The binder covers a patch of the KH domain-containing protein from Acidimicrobiaceae bacterium that runs along one face of a helix, through the following loop and onto an acidic strand. The binder is a nanobody, numbered sequentially rather than by an antibody scheme.

Target sequence: MSDEQDFNTVEPEPTQAINLLTYLGHSMVSANEAVEVEWTRTGNTVKFTVYVPSADMGKVIGKGGRIANAIRTLVRVAGAKDGVETSVEFSEAR

Starting nanobody: DVQLQASGGGSVQAGGSLRLSCVASQNIDNFQFMGWYRQVPGSQRERVALISKFGTFYAGSVEGRFTISRDNAKNSIYLQMNNLKPEDSAVYYCRAFRRESYWGQGTQVTVSS

A model of the two together, with the target as the first chain:
Amino acid sequence: MSDEQDFNTVEPEPTQAINLLTYLGHSMVSANEAVEVEWTRTGNTVKFTVYVPSADMGKVIGKGGRIANAIRTLVRVAGAKDGVETSVEFSEAR
Amino acid sequence: DVQLQASGGGSVQAGGSLRLSCVASQNIDNFQFMGWYRQVPGSQRERVALISKFGTFYAGSVEGRFTISRDNAKNSIYLQMNNLKPEDSAVYYCRAFRRESYWGQGTQVTVSS
């Protein structure tokens, strides 16, 4: 391994937010499915897009958006530990 | 083109251990995640464990008994299976995911009472 000084990334990845969102997504969808998590970073803000199988979307959103909002709250806490602000969008799997 | 070669299955008595290996034909950092799934005849494949560079996921039925790991130098992931139970008997499949899924051909695990 070359030493840590040779990183090609200037800012650290939002590891805790990514890990939590990935964990929650896979905990909620059917066991034979997967979620895809994409993210983009602009300064200290990370926008996540979670692609969810259409049959599982209701599980992730919940009645009145309650589950989605709970996920956003938990991800915000994890993002704060990563030093970033977060937003989370849920889209149907491509 | 992505190829995955799974190995390490076999027969053990309950309480025993096995270690599965899956070798990818390319750098495993190219995938969002890799993982292990298992299937018994007549059922859907079920997620057993996932690993990415950001963390791991385990099905509740295996947590504390199974450990997933990766070795980037060998383009491989592993599943250490301890305290095996008859209900762990299945064909185990390696999966790699990036935009789409790639599957290995599976390796049989049989746990006898």

At the start, the binder's CDR2 meets the target's helix, with F54 near its beginning and L50 and F57 around the target's H26. The binder's F33 also rests against H26, while its framework residue R47 hydrogen-bonds to the backbone of the target's loop. The binder's Q32 and F97 lie along the strand at the target's E36.

All structures and outcomes here are computed rather than measured, with each edit judged by how a model rates the predicted interface. Each trial is made on the best design so far, called the working design, and compared with it.

## Trial 1: Position 97

What happens when F97→L trades a CDR3 ring for a smaller hydrophobic side chain?

The variant is expected to be a stronger binder, and it becomes the working design. Leucine keeps the contact with the target's E36. The binder's framework Y37 now meets the target's N32 and hydrogen-bonds to the backbone of its E33, so the smaller residue may let the framework settle against the loop.

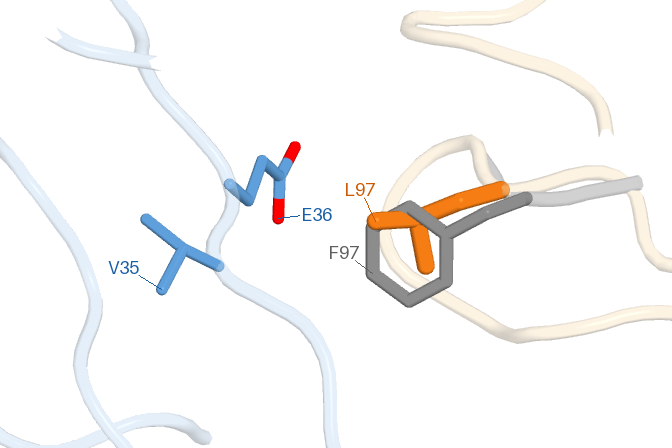
F97→L is shown with the old side chain in gray, the new one in orange and the target's V35 and E36 in blue. Here and below, any dashes link polar atoms that lie close in one sampled model; the text counts only contacts that most of the models share.

## Trial 2: Positions 50 and 56

How does CDR2 take L50→F together with T56→V?

A much weaker binder is expected. L50 lies against the target's H26 and T56 grazes its N19, but the variant cannot be placed reliably. A ring may crowd H26, though the two edits cannot be separated.

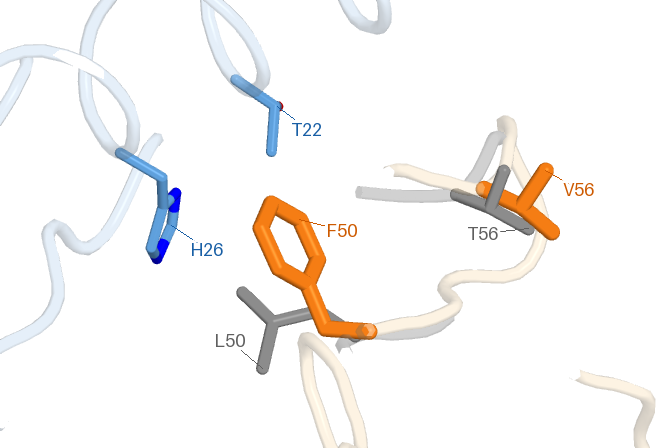
L50→F and T56→V appear with the target's T22 and H26.

## Trial 3: Positions 95 and 99

What follows from replacing two CDR3 arginines, with R95→L and R99→K?

This design is expected to be a stronger binder, and both edits are carried forward. L95 gives up arginine's faint contacts with the target's N32, E33 and A34. K99 keeps the salt bridge to the target's E38, adds a backbone hydrogen bond with its E36 and no longer sits close to its positively charged R94. The binder's Y37 also gains packing against the target's E33. Reduced charge repulsion may help, but neither edit can take the credit alone.

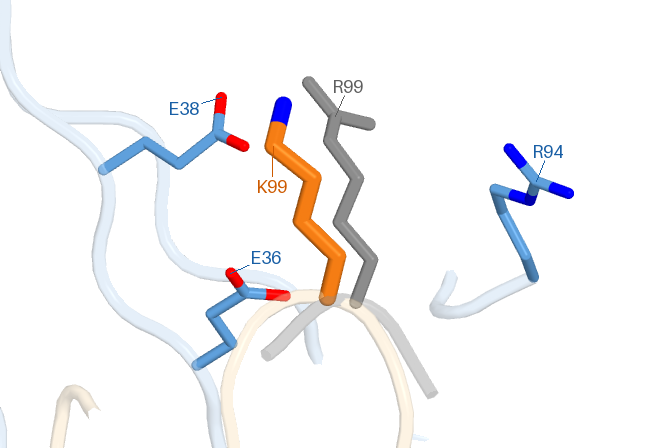
R99→K is shown among the target's E36, E38 and R94.

## Trial 4: Positions 97 and 99

Where do L97→Y and K99→R, both in CDR3, leave the design?

It is expected to be a far weaker binder. Tyrosine reaches the target's A34 as well as E36, but the binder's Y37 loses its packing against the target's E33. R99 keeps the salt bridge to the target's E38 without the backbone hydrogen bond. A ring at 97 may hold the neighboring framework away from the loop.

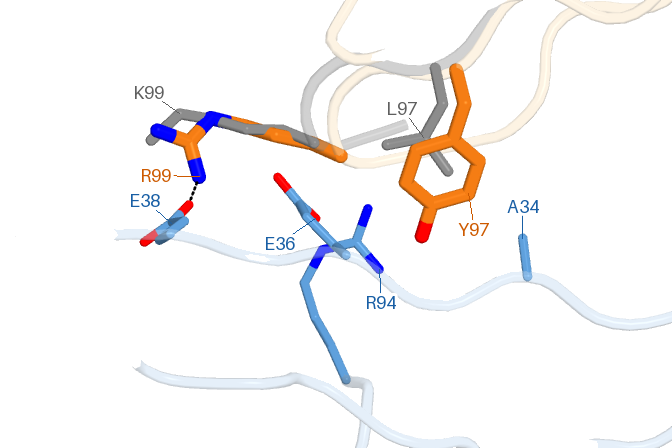
L97→Y and K99→R are drawn with the target's A34, E36, E38 and R94.

## Trial 5: Positions 50 and 54

What do L50→S and F54→I do in CDR2?

They are expected to make a much weaker binder. The variant has no dependable placement. Serine removes most of the hydrophobic surface offered to the target's H26, and isoleucine removes the ring covering its E13, T15, I18 and N19. Either loss could matter.

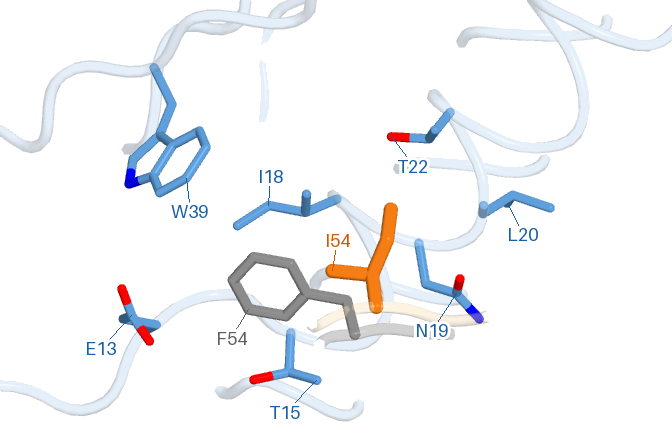
F54→I is overlaid on the earlier design's pose near the target's E13, T15, I18 and N19.

## Trial 6: Positions 53 and 97

How does K53→R in CDR2 fare alongside L97→N in CDR3?

The expectation is a weaker binder. Arginine preserves the salt bridge to the target's E13, whereas asparagine only brushes its E36. The binder's Q32 and Y37 lose packing against the target's V37 and E33, respectively. The contacts point toward the polar residue at 97, without proving it responsible.

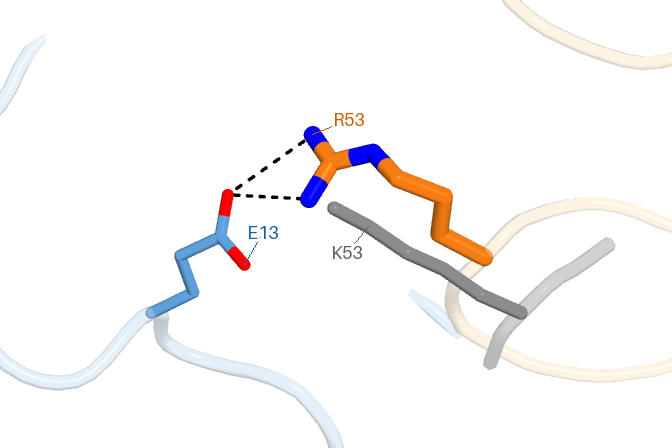
K53→R is shown beside the target's E13.

## Trial 7: Positions 98 and 99

What comes of the neighboring CDR3 edits R98→N and K99→R?

Predicted binding is about the same, so the working design stays. N98 loses a marginal contact with the target's E36. R99 keeps the salt bridge to the target's E38, but drops the backbone hydrogen bond and approaches its R94. These changes seem to cost little, unless the edits offset each other.

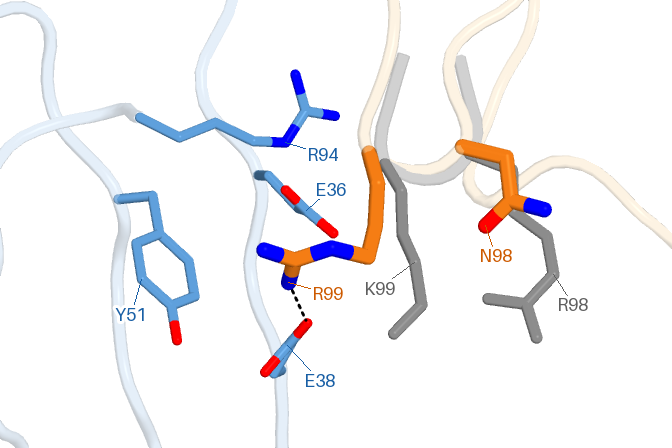
R98→N and K99→R appear with the target's E36, E38, Y51 and R94.

## Trial 8: Positions 33 and 97

What if F33→S in CDR1 is paired with L97→K in CDR3?

The pair is expected to give a far weaker binder. No trustworthy arrangement of the complex emerges. Serine removes the ring that rests on the target's H26 and A34, and lysine replaces the leucine beside its E36. Lost hydrophobic packing at either site may outweigh any attraction between lysine and glutamate.

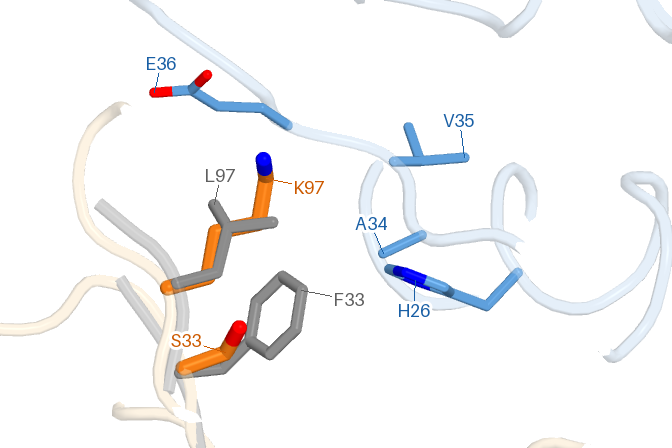
F33→S and L97→K are laid onto the earlier design's pose with the target's H26, A34, V35 and E36.

## Trial 9: Position 54

What is the effect of F54→A alone in CDR2?

The result is expected to be a much weaker binder. Phenylalanine spans the target's E13, T15, I18 and N19, while alanine reaches only N19. With just one edit involved, this suggests that covering the start of the helix matters greatly.

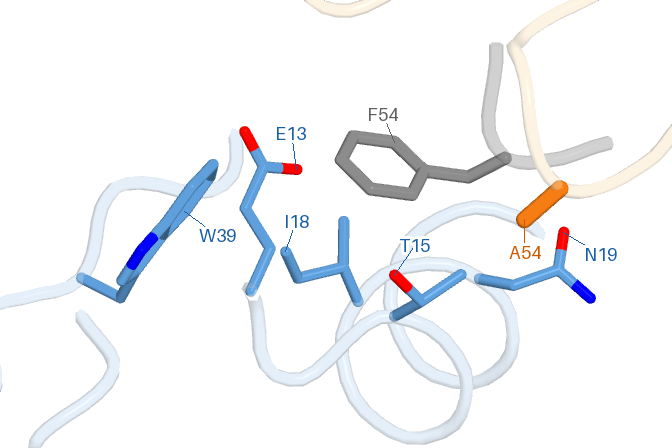
F54→A is shown with the target's E13, T15, I18 and N19.

## Trial 10: Positions 32 and 50

How do Q32→S in CDR1 and L50→I in CDR2 work out?

A comparable binder is expected, and neither edit is kept. Serine gives up glutamine's packing and backbone hydrogen bond at the target's V37, but stays against E36 and hydrogen-bonds to it. Isoleucine meets the target's H26 as leucine does. Each replacement appears to do a similar job to the original.

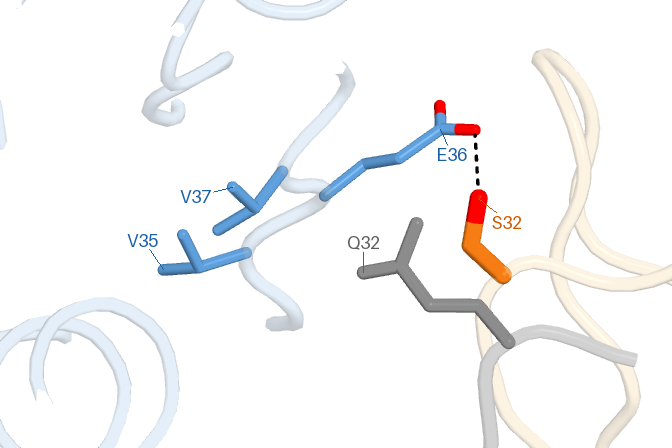
Q32→S appears beside the target's V35, E36 and V37.

## Trial 11: Positions 52 and 99

What results from S52→L in CDR2 with K99→R in CDR3?

This variant is expected to be a far weaker binder. S52 has no consistent target contact. Leucine reaches the target's T22, while the binder's F54 loses touch with the target's I18. R99 loses both the salt bridge and the backbone hydrogen bond, and nears the target's R94. Since K99→R is tolerated in trial 7, bulk at 52 may be shifting the interface.

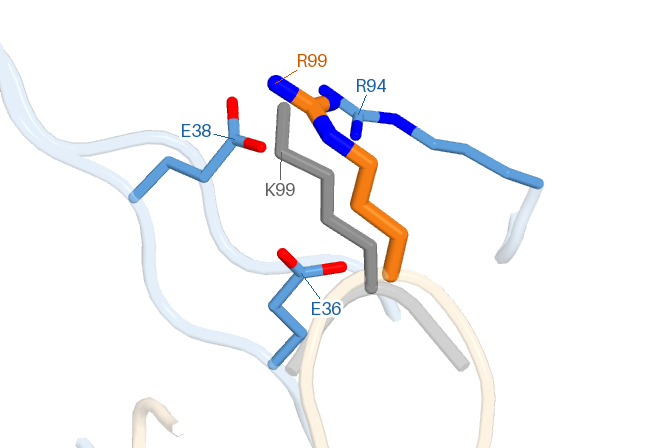
K99→R is drawn with the target's E36, E38 and R94.

## Trial 12: Position 54

How does a larger ring, F54→W, suit CDR2?

It is expected to yield a much weaker binder. Phenylalanine sits over the target's E13, T15, I18 and N19, but with tryptophan the binder's position is uncertain. The larger ring may not fit this surface.

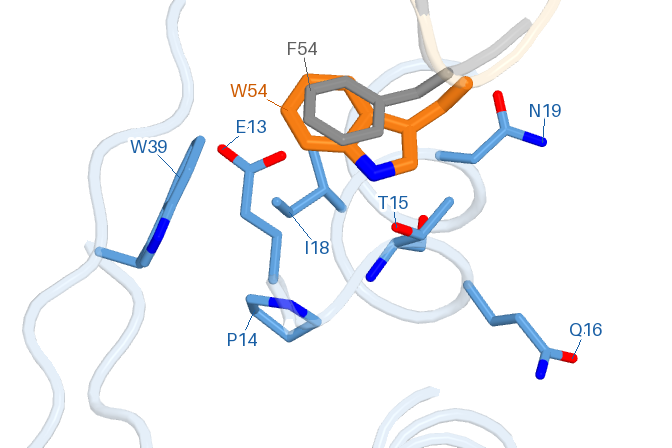
F54→W is superimposed on the earlier design's pose near the target's E13, T15, I18 and N19.

## Trial 13: Position 97

What does L97→Q, an amide in place of leucine, do in CDR3?

A far weaker binder is expected. Glutamine leaves the target's E36 and only skims its V35. The binder also loses Y37's packing against the target's E33 and K99's salt bridge to its E38. Leucine apparently helps seat other residues, even though its own partner is charged: a glutamate's carbon stem offers nonpolar surface.

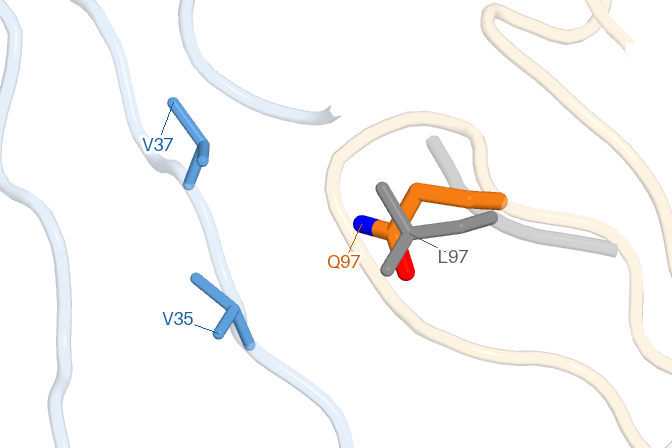
L97→Q is shown near the target's V35 and V37, with the old binder laid onto the new pose.

## Trial 14: Positions 53 and 97

What happens with K53→Q in CDR2 and L97→I in CDR3?

Together they are expected to make a much weaker binder. The complex cannot be modelled with confidence. Glutamine lacks the charge for a salt bridge to the target's E13, and isoleucine changes the shape presented to its E36. Either edit could be responsible.

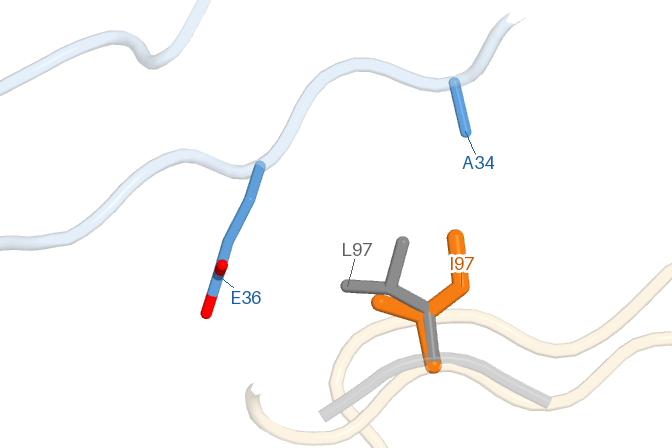
L97→I is overlaid on the earlier design's pose beside the target's A34 and E36.

## Trial 15: Positions 50 and 56

How does CDR2 respond to L50→T and T56→M?

The design is expected to be a far weaker binder. Its placement is unreliable, so new contacts cannot be read. Threonine may offer the target's H26 too little hydrophobic surface, or methionine may be too long where T56 lightly touches the target's N19 and Y23.

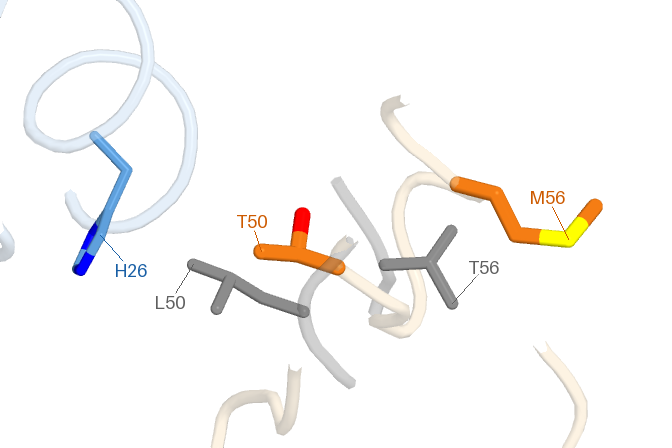
L50→T and T56→M appear with the target's H26.

## Trial 16: Positions 55 and 99

What follows from G55→S in CDR2 combined with K99→R in CDR3?

The expectation is a much weaker binder. Serine presses against the target's N19, which glycine only grazes. R99 keeps the backbone hydrogen bond with the target's E36, but loses the salt bridge to its E38 and approaches its R94. CDR2 may need glycine's small size or backbone freedom, though that edit is not isolated.

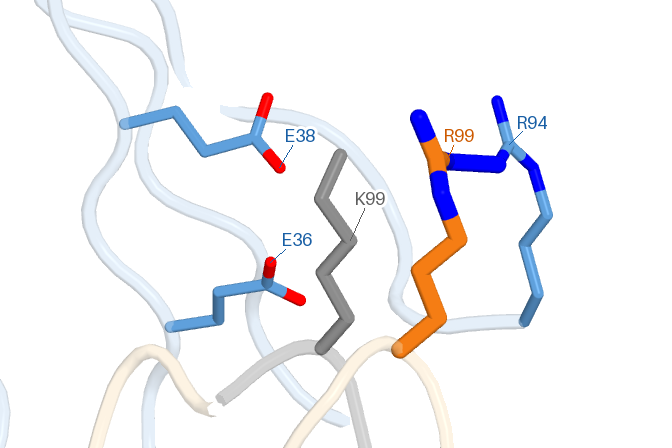
K99→R is shown near the target's E36, E38 and R94.

## Trial 17: Position 54

What does F54→I do in CDR2 without a second edit?

It is expected to produce a far weaker binder. Isoleucine retains the target's T15, I18 and N19 but misses E13, and the binder's K99 loses its salt bridge to the target's E38. Hydrophobicity alone seems insufficient without phenylalanine's flat shape and reach.

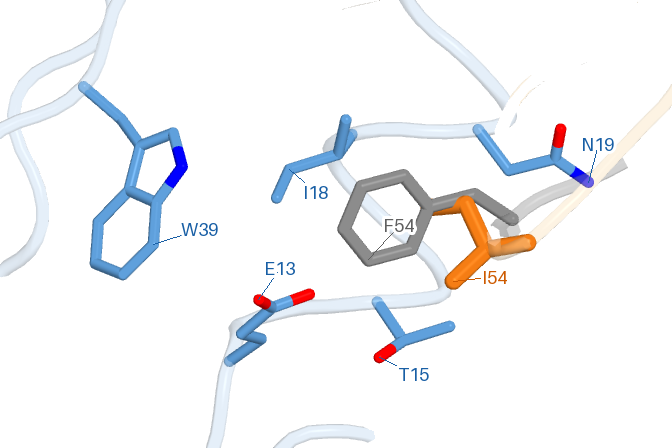
F54→I is drawn with the target's E13, T15, I18 and N19.

## Trial 18: Positions 97 and 99

How do L97→I and K99→N fare in CDR3?

A much weaker binder is expected. Isoleucine still lies against the target's E36, and asparagine keeps the backbone hydrogen bond to it, but the salt bridge to the target's E38 disappears. The missing charge is a plausible cause, although isoleucine's branching may contribute.

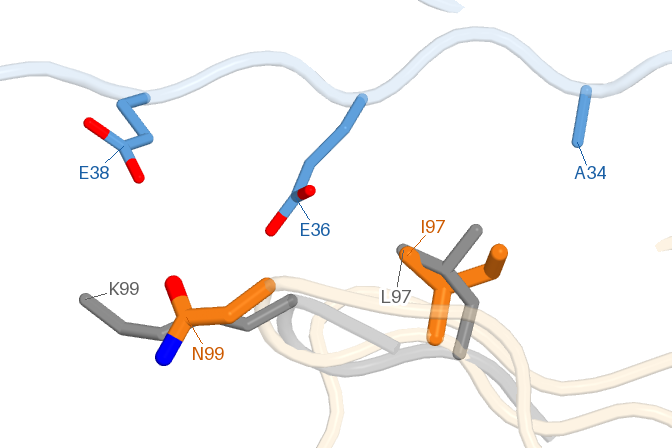
L97→I and K99→N appear with the target's A34, E36 and E38.

## Trial 19: Positions 50 and 55

What comes of L50→V with G55→E in CDR2?

The variant is expected to be a far weaker binder. It finds no convincing position on the target. Valine may fall short of the target's H26, and glutamate adds bulk and charge where glycine passes close to its N19. Their effects cannot be told apart.

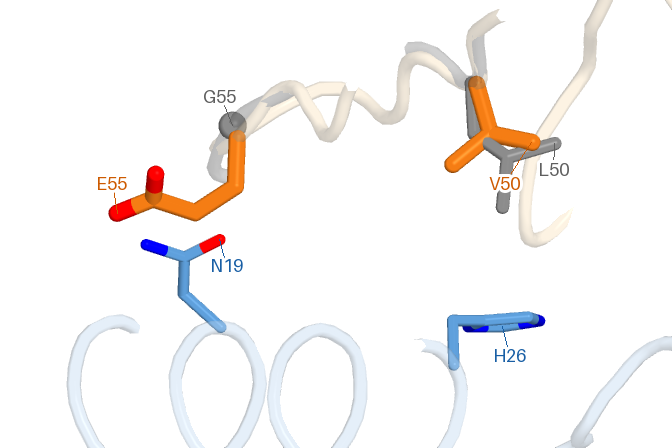
L50→V and G55→E are laid onto the earlier design's pose with the target's N19 and H26.

## What the target wants

The best design is the one from trial 3, carrying R95→L, F97→L and R99→K. It is expected to be a much stronger binder than the starting nanobody, and its interface is predicted with moderate confidence.

Final nanobody: DVQLQASGGGSVQAGGSLRLSCVASQNIDNFQFMGWYRQVPGSQRERVALISKFGTFYAGSVEGRFTISRDNAKNSIYLQMNNLKPEDSAVYYCLALRKESYWGQGTQVTVSS

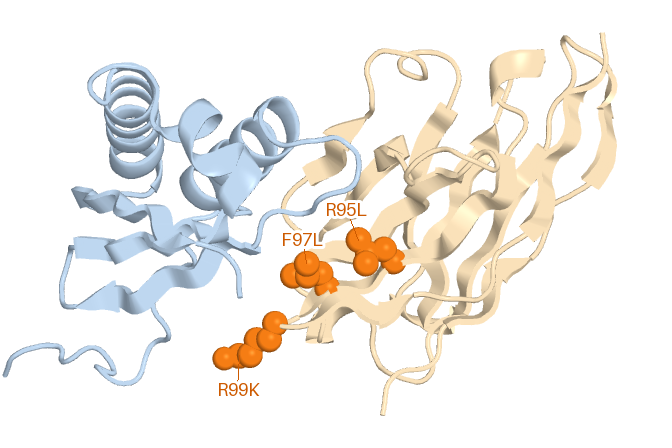
The whole final complex shows the target in pale blue and the binder in pale orange, with side chains that differ from the start as orange spheres.

Along the target's helix, the predictions favor phenylalanine at binder position 54 over alanine, isoleucine or tryptophan. They accept leucine or isoleucine at 50 against the target's H26. Paired edits suggest, less firmly, keeping the binder's F33, a positive charge at 53 for the target's E13, and small residues at 52, 55 and 56.

At the target's loop, the binder's Y37 and R47 supply hydrogen bonds to the backbone, and its Q44 meets the target's N32. These three, like the binder's F57 on the helix, are never edited, so their importance rests on modelled contacts alone.

Along the acidic strand, the predictions favor leucine at binder position 97 against the target's E36, and a positive charge at 99 for its E38. The best design pairs lysine there with leucine at 95, while binder position 32 appears to accept glutamine or serine. The predictions argue against aromatic or polar residues at 97 and against extra bulk in CDR2, even when it creates a new contact.